Side-chain swaps in a minibinder against a BFN domain-containing protein

The target is a BFN domain-containing protein from unclassified Acidobacteriota.

Target sequence: MKKRVFLFVGLFCIVAQPLVAQRPNDAVEVKVENLQATPLGVSVTLRAHNSRDRIQMMIGFPEGQSIALAMRHEKGPRPIAHDLFKDFLDRNGWQVQRVVIRALQGGTFMADLTLEKERETQVYDARPSDAMAIGLRYDAKIFVNKEVFEQQKQEEEREEVKPKEPDTLRL

Starting binder sequence: MSSSESNRRFIVRILKRYLRRQLDGYPNVRDVEVILDDDGIIRITFTTKNGREYELTEPLAYLSEGRLVRLFRKIKKRLKE

In silico complex, binder last:
């Protein structure tokens, strides 16, 4: 009778799992569906991977141009701040792990930019426009927390039936 | 709803909100309408309380904040006449 002492070799070979591993439970992957210039900035549409849900926001022209360049993996004639930040990250061994649009508060979208280097991660608060511009230069996935979709829907409904409705023609 | 239609609706909503805020101090303006068609042509119509209409029509791609400001100045001028 021979017992196999099983060699759990490297039993705890650290599977560096940052890390990686886990996204917020209620986040949905999105893609940039549209960028459109308007008189008030660039209209950005993010579409959920597995539904018809969308997040729509108005961003500045410089940030919109930066996102468009990042999506094509192109650079303008001169480096912009997002190019310089990417260069800094690259020279120091960092890359973008993911972008998460985590909240919509008072009409303002908020994002987390997660950077990674080997086994280390760092999370930075950022404007969604900056986080996407930087993240897309690394082909990072963009996620939106589920509550952001709901908050946007409620704001759209509130705008449609404003309390000043008595002063407006009924449709 | 198509992606294109959804985008036009969002742009119209944001532009209409902006324009209403700009007109908040002008009691002679009754309403603002914004239409963005499939060809990317935007039409902005201001209606005064006496029923006069003022309209800007041009491609959205060429519309700028500066042009909107100039349109408001023209409307303000006409409202004083």
């Amino acid at each position: 009778m021979k017992k196999r002492v099983f060699l759990f070799v490297g039993l705890f070979c650290i599977v560096a799992q940052p890390l990686v591993a886990q996204r917020p439970n209620d986040a949905v992957e999105v893609k940039v569906e549209n960028l459109q210039a308007t008189p008030l900035g660039v209209s950005v549409t993010l579409r959920a991977h597995n539904s018809r849900d969308r997040i729509q926001m108005m961003i500045g022209f410089p940030e919109g141009q930066s996102i468009a360049l990042a999506m094509r993996h192109e650079k303008g004639p001169r480096p912009i701040a997002h190019d310089l930040f990417k260069d800094f990250l690259d020279r120091n061994g960092w890359q973008v792990q993911r972008v998460v649009i985590r909240a919509l508060q008072g009409g303002t979208f908020m994002a987390d930019l997660t950077l990674e280097k080997e086994r280390e991660t760092q999370v930075y608060d950022a404007r969604p426009s900056d986080a996407m511009a930087i993240g897309l230069r690394y082909d990072a996935k963009i996620f939106v927390n589920k509550e952001v979709f709901e908050q946007q829907k409620q704001e759209e409904e509130r705008e449609e039936v404003k309390p000043k409705e008595p002063d407006t023609l009924r449709l | 709803m198509s992606s294109s239609e959804s985008n036009r609706r969002f742009i119209v909503r944001i532009l209409k909100r902006y324009l209403r805020r700009q007109l908040d101090g002008y009691p002679n303006v009754r309403d603002v309408e914004v239409i963005l068609d499939d060809d990317g042509i935007i039409r902005i119509t201001f209606t005064t309380k006496n029923g006069r209409e003022y309209e800007l029509t041009e491609p959205l791609a060429y519309l700028s904040e500066g042009r909107l400001v100039r349109l408001f100045r023209k409307i303000k001028k006409r409202l004083k006449e």

Every structure and effect described here came from computation, not from experiment.

The first variant, S6V/F10Y/R13M/L15F, was predicted to bind more weakly than the starting design, which remained the baseline. All four swaps lay in the binder's first helix. There, S6 had hydrogen-bonded to target Q56, F10 had rested on target S43, Q56, M57 and M58, R13 had formed salt bridges with target E156 and E159, and L15 had touched target L40. Removing polar partners while enlarging two side chains may have spoiled the fit, but the variant had no reliable pose to inspect.

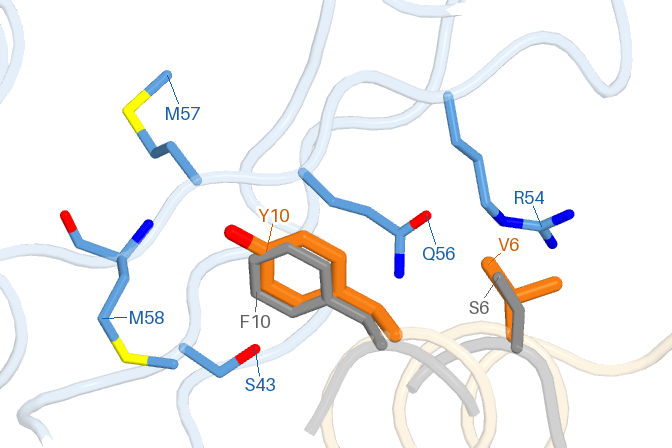
Binder swaps F10Y and S6V near target S43, R54, Q56, M57 and M58, with old side chains in gray, new ones in orange and target residues in blue. Dashes in these pictures mark polar contacts in a single prediction; the description keeps to bonds found in a majority of the models.

I14V/Y18R/E65A was computed to be favorable and became the baseline. In the first helix, the smaller V14 kept isoleucine's contact with target M58 and also met target L40. R18 lay against L40 as tyrosine had, but added a hydrogen bond to its backbone. Arginine can offer both a greasy stem and a polar tip, which may explain its fit. Position 65 only grazed target P39 before and after.

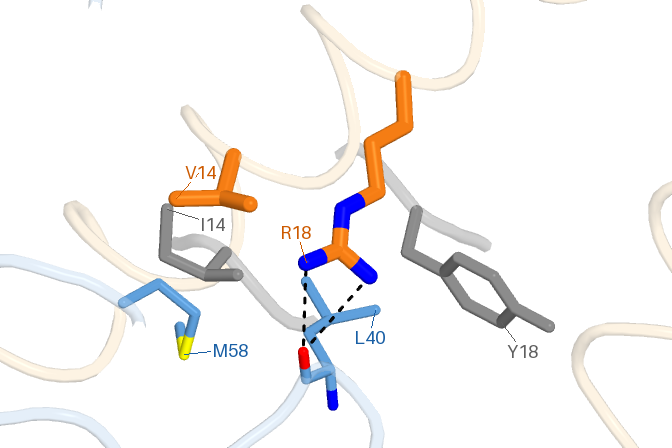
Binder swaps I14V and Y18R with target L40 and M58.

The calculation favored S6R/E33D/E53H, and these swaps were carried forward. In the binder's third strand, E53 had hardly reached target D167, whereas H53 leaned on target T168 and made a backbone-to-backbone hydrogen bond with target L169. Binder Y54 and F46 also gained contacts with target L169 and L171, respectively. Removing a negative charge near D167 may have helped the target's tail settle along the strand. R6 made fuller contact with target Q56, while D33 had no lasting partner.

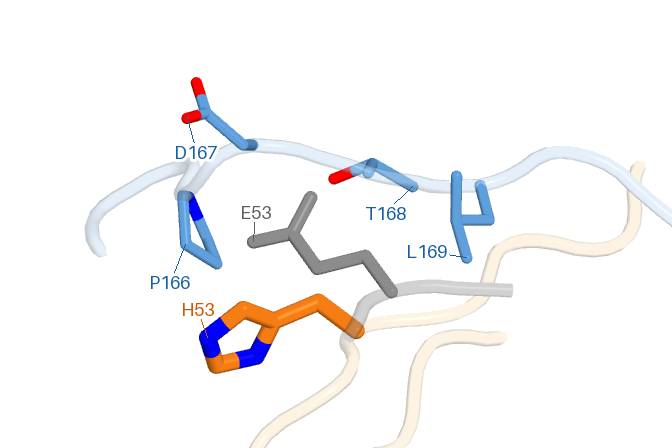
Binder swap E53H with target P166, D167, T168 and L169.

S3E/I35A/L60Y/L68Q was predicted to improve binding and became the next baseline. Two positions that lacked steady contacts acquired them. E3, early in the first helix, formed a salt bridge with target R54. The loop residue Y60 covered target P39 and L40 and hydrogen-bonded to target T38, a mixed surface suited to a ring with a hydroxyl. Positions 35 and 68 stayed peripheral, so E3 and Y60 were the likelier contributors.

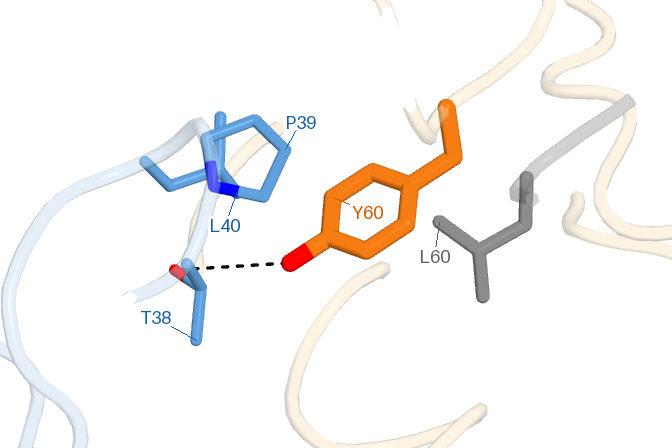
Binder swap L60Y with target T38, P39 and L40.

Far weaker binding was predicted for E3L/Y60V/K74E, which was dropped. L3 could not keep the salt bridge to target R54 and met target T38 instead as the pose shifted. V60 still touched target P39 but lost L40 and the hydrogen bond to T38. Position 74 only brushed target L171 either way. The result supported the inference that binder E3, Y60 or both helped position the complex.

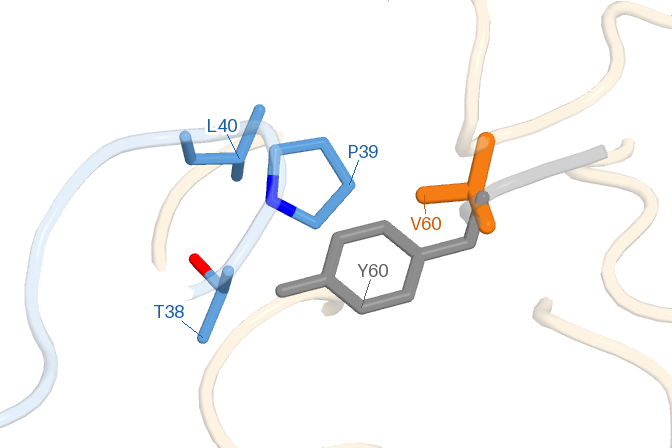
Binder swap Y60V with target T38, P39 and L40.

R17M/L63I was strongly disfavored by the calculation and was not kept. In the first helix, R17 had hydrogen-bonded to the backbone of target G106, lain against G107 and paired with E155. Methionine, flexible but uncharged, preserved only the G107 contact. The loop residue I63 gained contact with target L40, apparently too little to make up for the lost polar interactions.

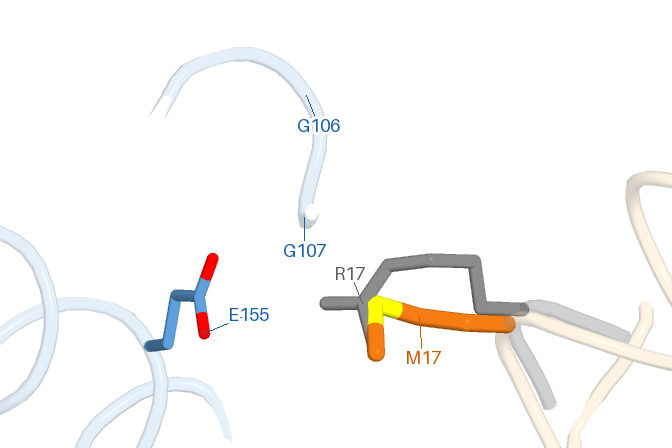
Binder swap R17M with target G106, G107 and E155.

K16M/L63V was predicted to impair binding severely, leaving the baseline unchanged. K16, in the first helix, had formed a salt bridge with target E159 that methionine cannot make. L63 had only skimmed target P39 and L40. The lost charge was a plausible cause, but no dependable pose emerged, and the two swaps were not tested separately.

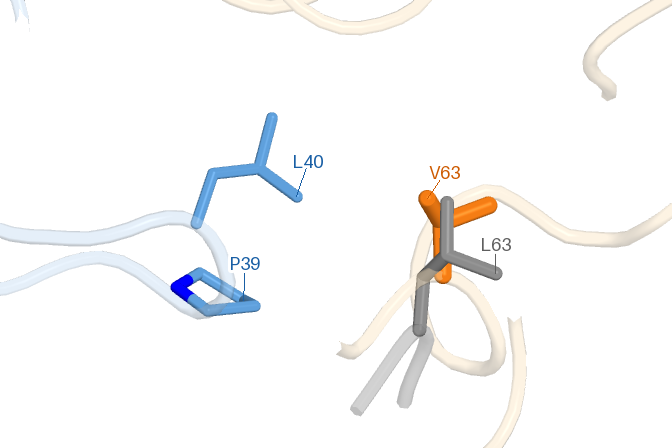
Binder swap L63V with target P39 and L40.

R6N/V14F/D33W/E55V was computed to be highly unfavorable and was discarded. In the baseline, third-strand E55 formed salt bridges with target K164 and R170 and backbone hydrogen bonds with target L169 and L171. Valine could supply the backbone but not the charge. The swaps also removed R6's pairing with target E156 and put large rings where V14 met target L40 and M58 and where D33 met target K162. Without a trustworthy pose, these possible costs could not be separated.

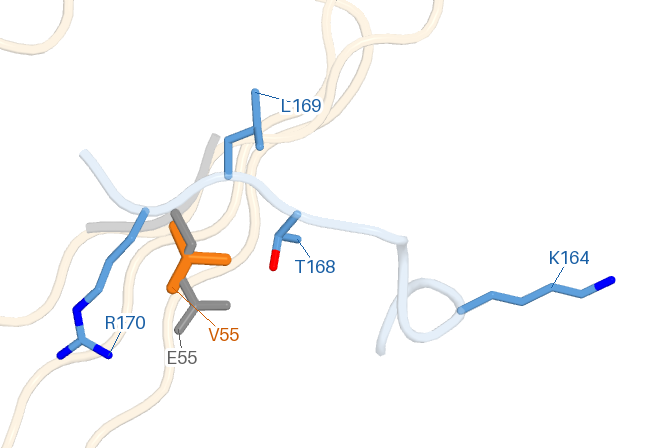
Binder swap E55V with target K164, T168, L169 and R170.

V14I/Y54F was predicted to bind more weakly and was set aside. I14 touched target L40 and M58 just as valine had, but F54 lost tyrosine's steady contacts with target L169 and L171. The pose shifted, and binder K16 lost its salt bridge to target E159. Adding one carbon and removing one hydroxyl are modest changes, so the fit at one or both sites seemed delicate.

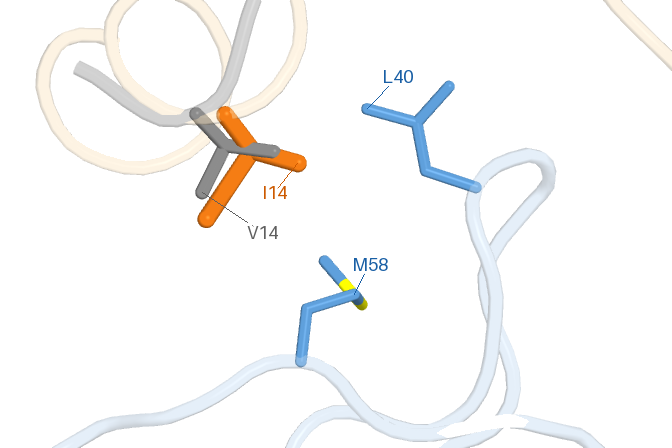
Binder swap V14I with target L40 and M58.

Tighter binding was predicted for V29F/S64G, which became the baseline. Both swaps were in binder loops. Position 29 had no steady contact before or after, and G64 only just reached target P39. These contacts did not explain the gain.

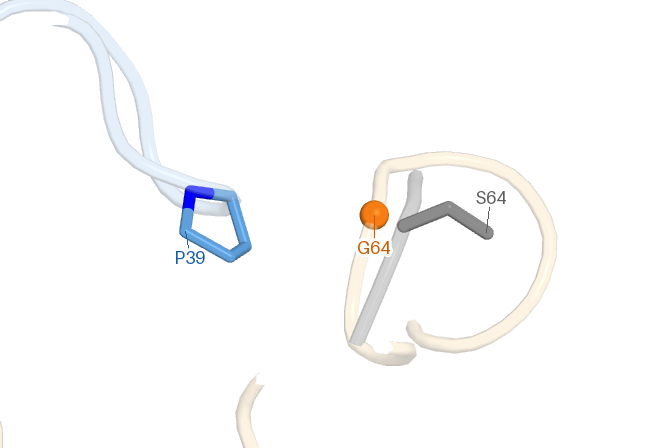
Binder swap S64G with target P39.

The calculation strongly disfavored F10V/F46L, and both phenylalanines stayed. F10 had spread across target Q56, M57 and M58, while F46, in the second strand, had rested on target L171. The variant yielded no convincing pose. The smaller side chains probably covered these surfaces less well, although losing the rings could also have loosened the binder's own fold.

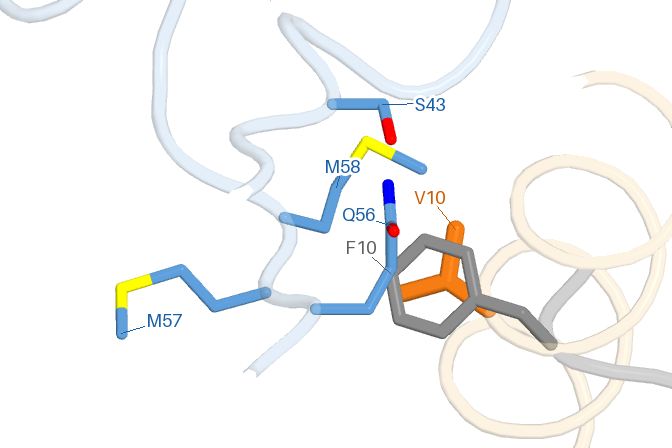
Binder swap F10V with target S43, Q56, M57 and M58.

F10L/R13L/R17A/Y60D was predicted to bind much more weakly and was not adopted. L10 kept phenylalanine's partners and added target S43. However, L13 and A17 both gave up salt bridges to target E155, with L13 merely touching target E156. D60 scarcely reached target P39, where tyrosine had covered both P39 and L40. Lost charge pairing and poorer loop coverage looked more likely causes than the leucine at position 10.

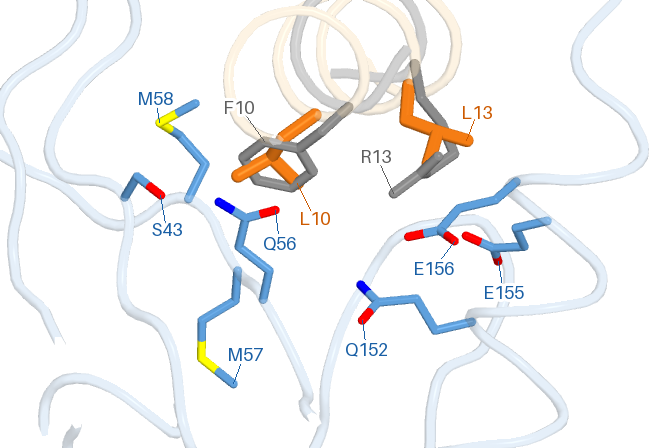
Binder swaps F10L and R13L with target S43, Q56, M57, M58, Q152, E155 and E156.

E3N/R13K was computed to be very unfavorable and was also dropped. N3 touched target N34 instead of pairing with target R54. K13 stayed positive, but its salt bridge went to target E156 rather than E155, while binder R6 and R17 lost their own bridges to E156 and E155, respectively. Keeping the charge at position 13 did not preserve this network, though the swap at position 3 may have caused the disruption.

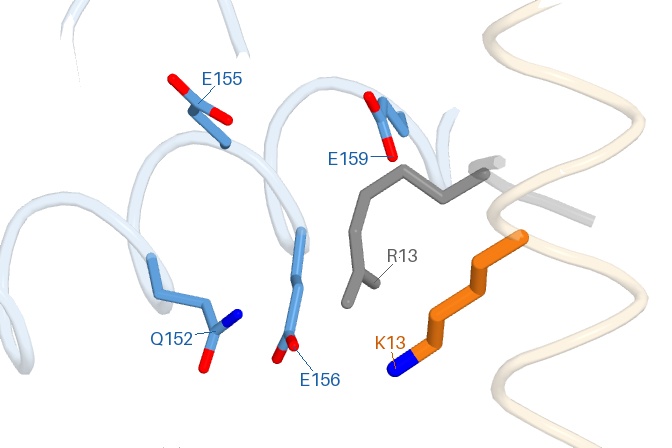
Binder swap R13K with target Q152, E155, E156 and E159.

V12A/D31T was predicted to bind more tightly and was taken as the baseline. Position 12, in the first helix, had no steady target contact in either form, and first-strand T31 actually gave up aspartate's salt bridge to target K162. Elsewhere, binder R43 no longer sat close to target R170. Relief of that repulsion may have helped, but the contacts at the swapped sites did not account for the gain.

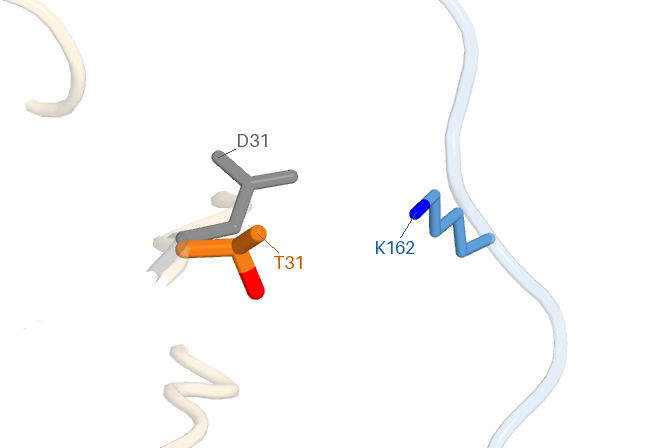
Binder swap D31T with target K162.

R21D/L56I/L63M/R78A left predicted binding about the same and was not carried forward. D21 lost a faint contact with target G106, G107 and T108. I56 held target L171 as leucine had, whereas A78, in the second helix, mostly let go of it. M63 gained contact with target L40 while binder Y60 lost it. These positions may have been tolerant, or gains and losses may have cancelled.

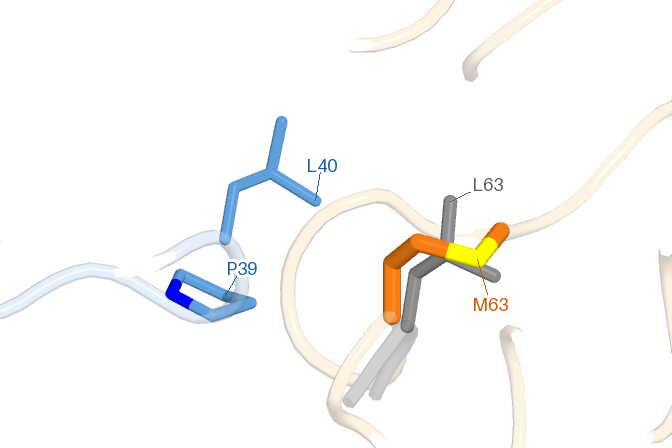
Binder swap L63M with target P39 and L40.

The best design overall was the baseline reached with V12A/D31T. It had a confidently modelled interface and was predicted to bind far more tightly than the starting design.

Final binder sequence: MSESERNRRFIARVLKRRLRRQLDGYPNFRTVDVALDDDGIIRITFTTKNGRHYELTEPYAYLGAGRQVRLFRKIKKRLKE

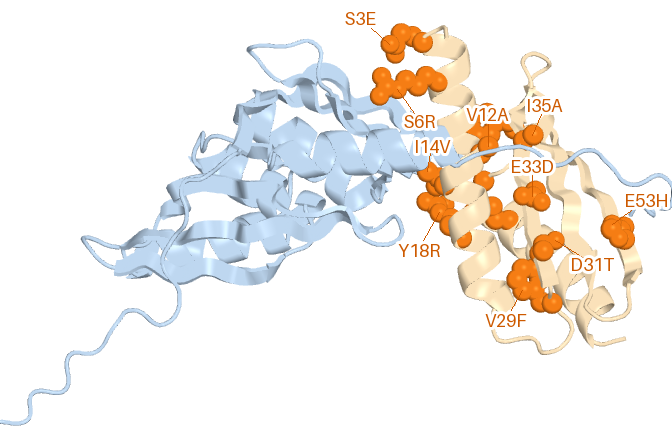
The final complex, with the target in pale blue, the binder in pale orange and side chains that differ from the start as orange spheres.

Because swaps always came in groups, the preferences at single positions remained inferences. Along the binder's first helix, the predictions favored F10 over target Q56, M57 and M58, a compact V14 against target L40 and M58, and R18 reaching the L40 backbone. Around these, they favored complementary charges: E3 for target R54, and arginines at 6, 13 and 17 for the acidic patch of target E155, E156 and E159, with lysine retained at 16. In the binder's loop, they favored a tyrosine at 60 covering target P39 and L40.

For the target's tail, the predictions favored pairing with the binder's third strand through the backbones of H53 and E55, with acidic E55 facing target K164 and R170. Binder F46, Y54 and L56 supplied hydrophobic surface for target L169 and L171. The changes to avoid, on these predictions, were neutralizing the charged positions, shrinking the aromatic side chains at 10, 46 and 60, enlarging V14, and assuming that conservative swaps such as R13K or Y54F would be harmless.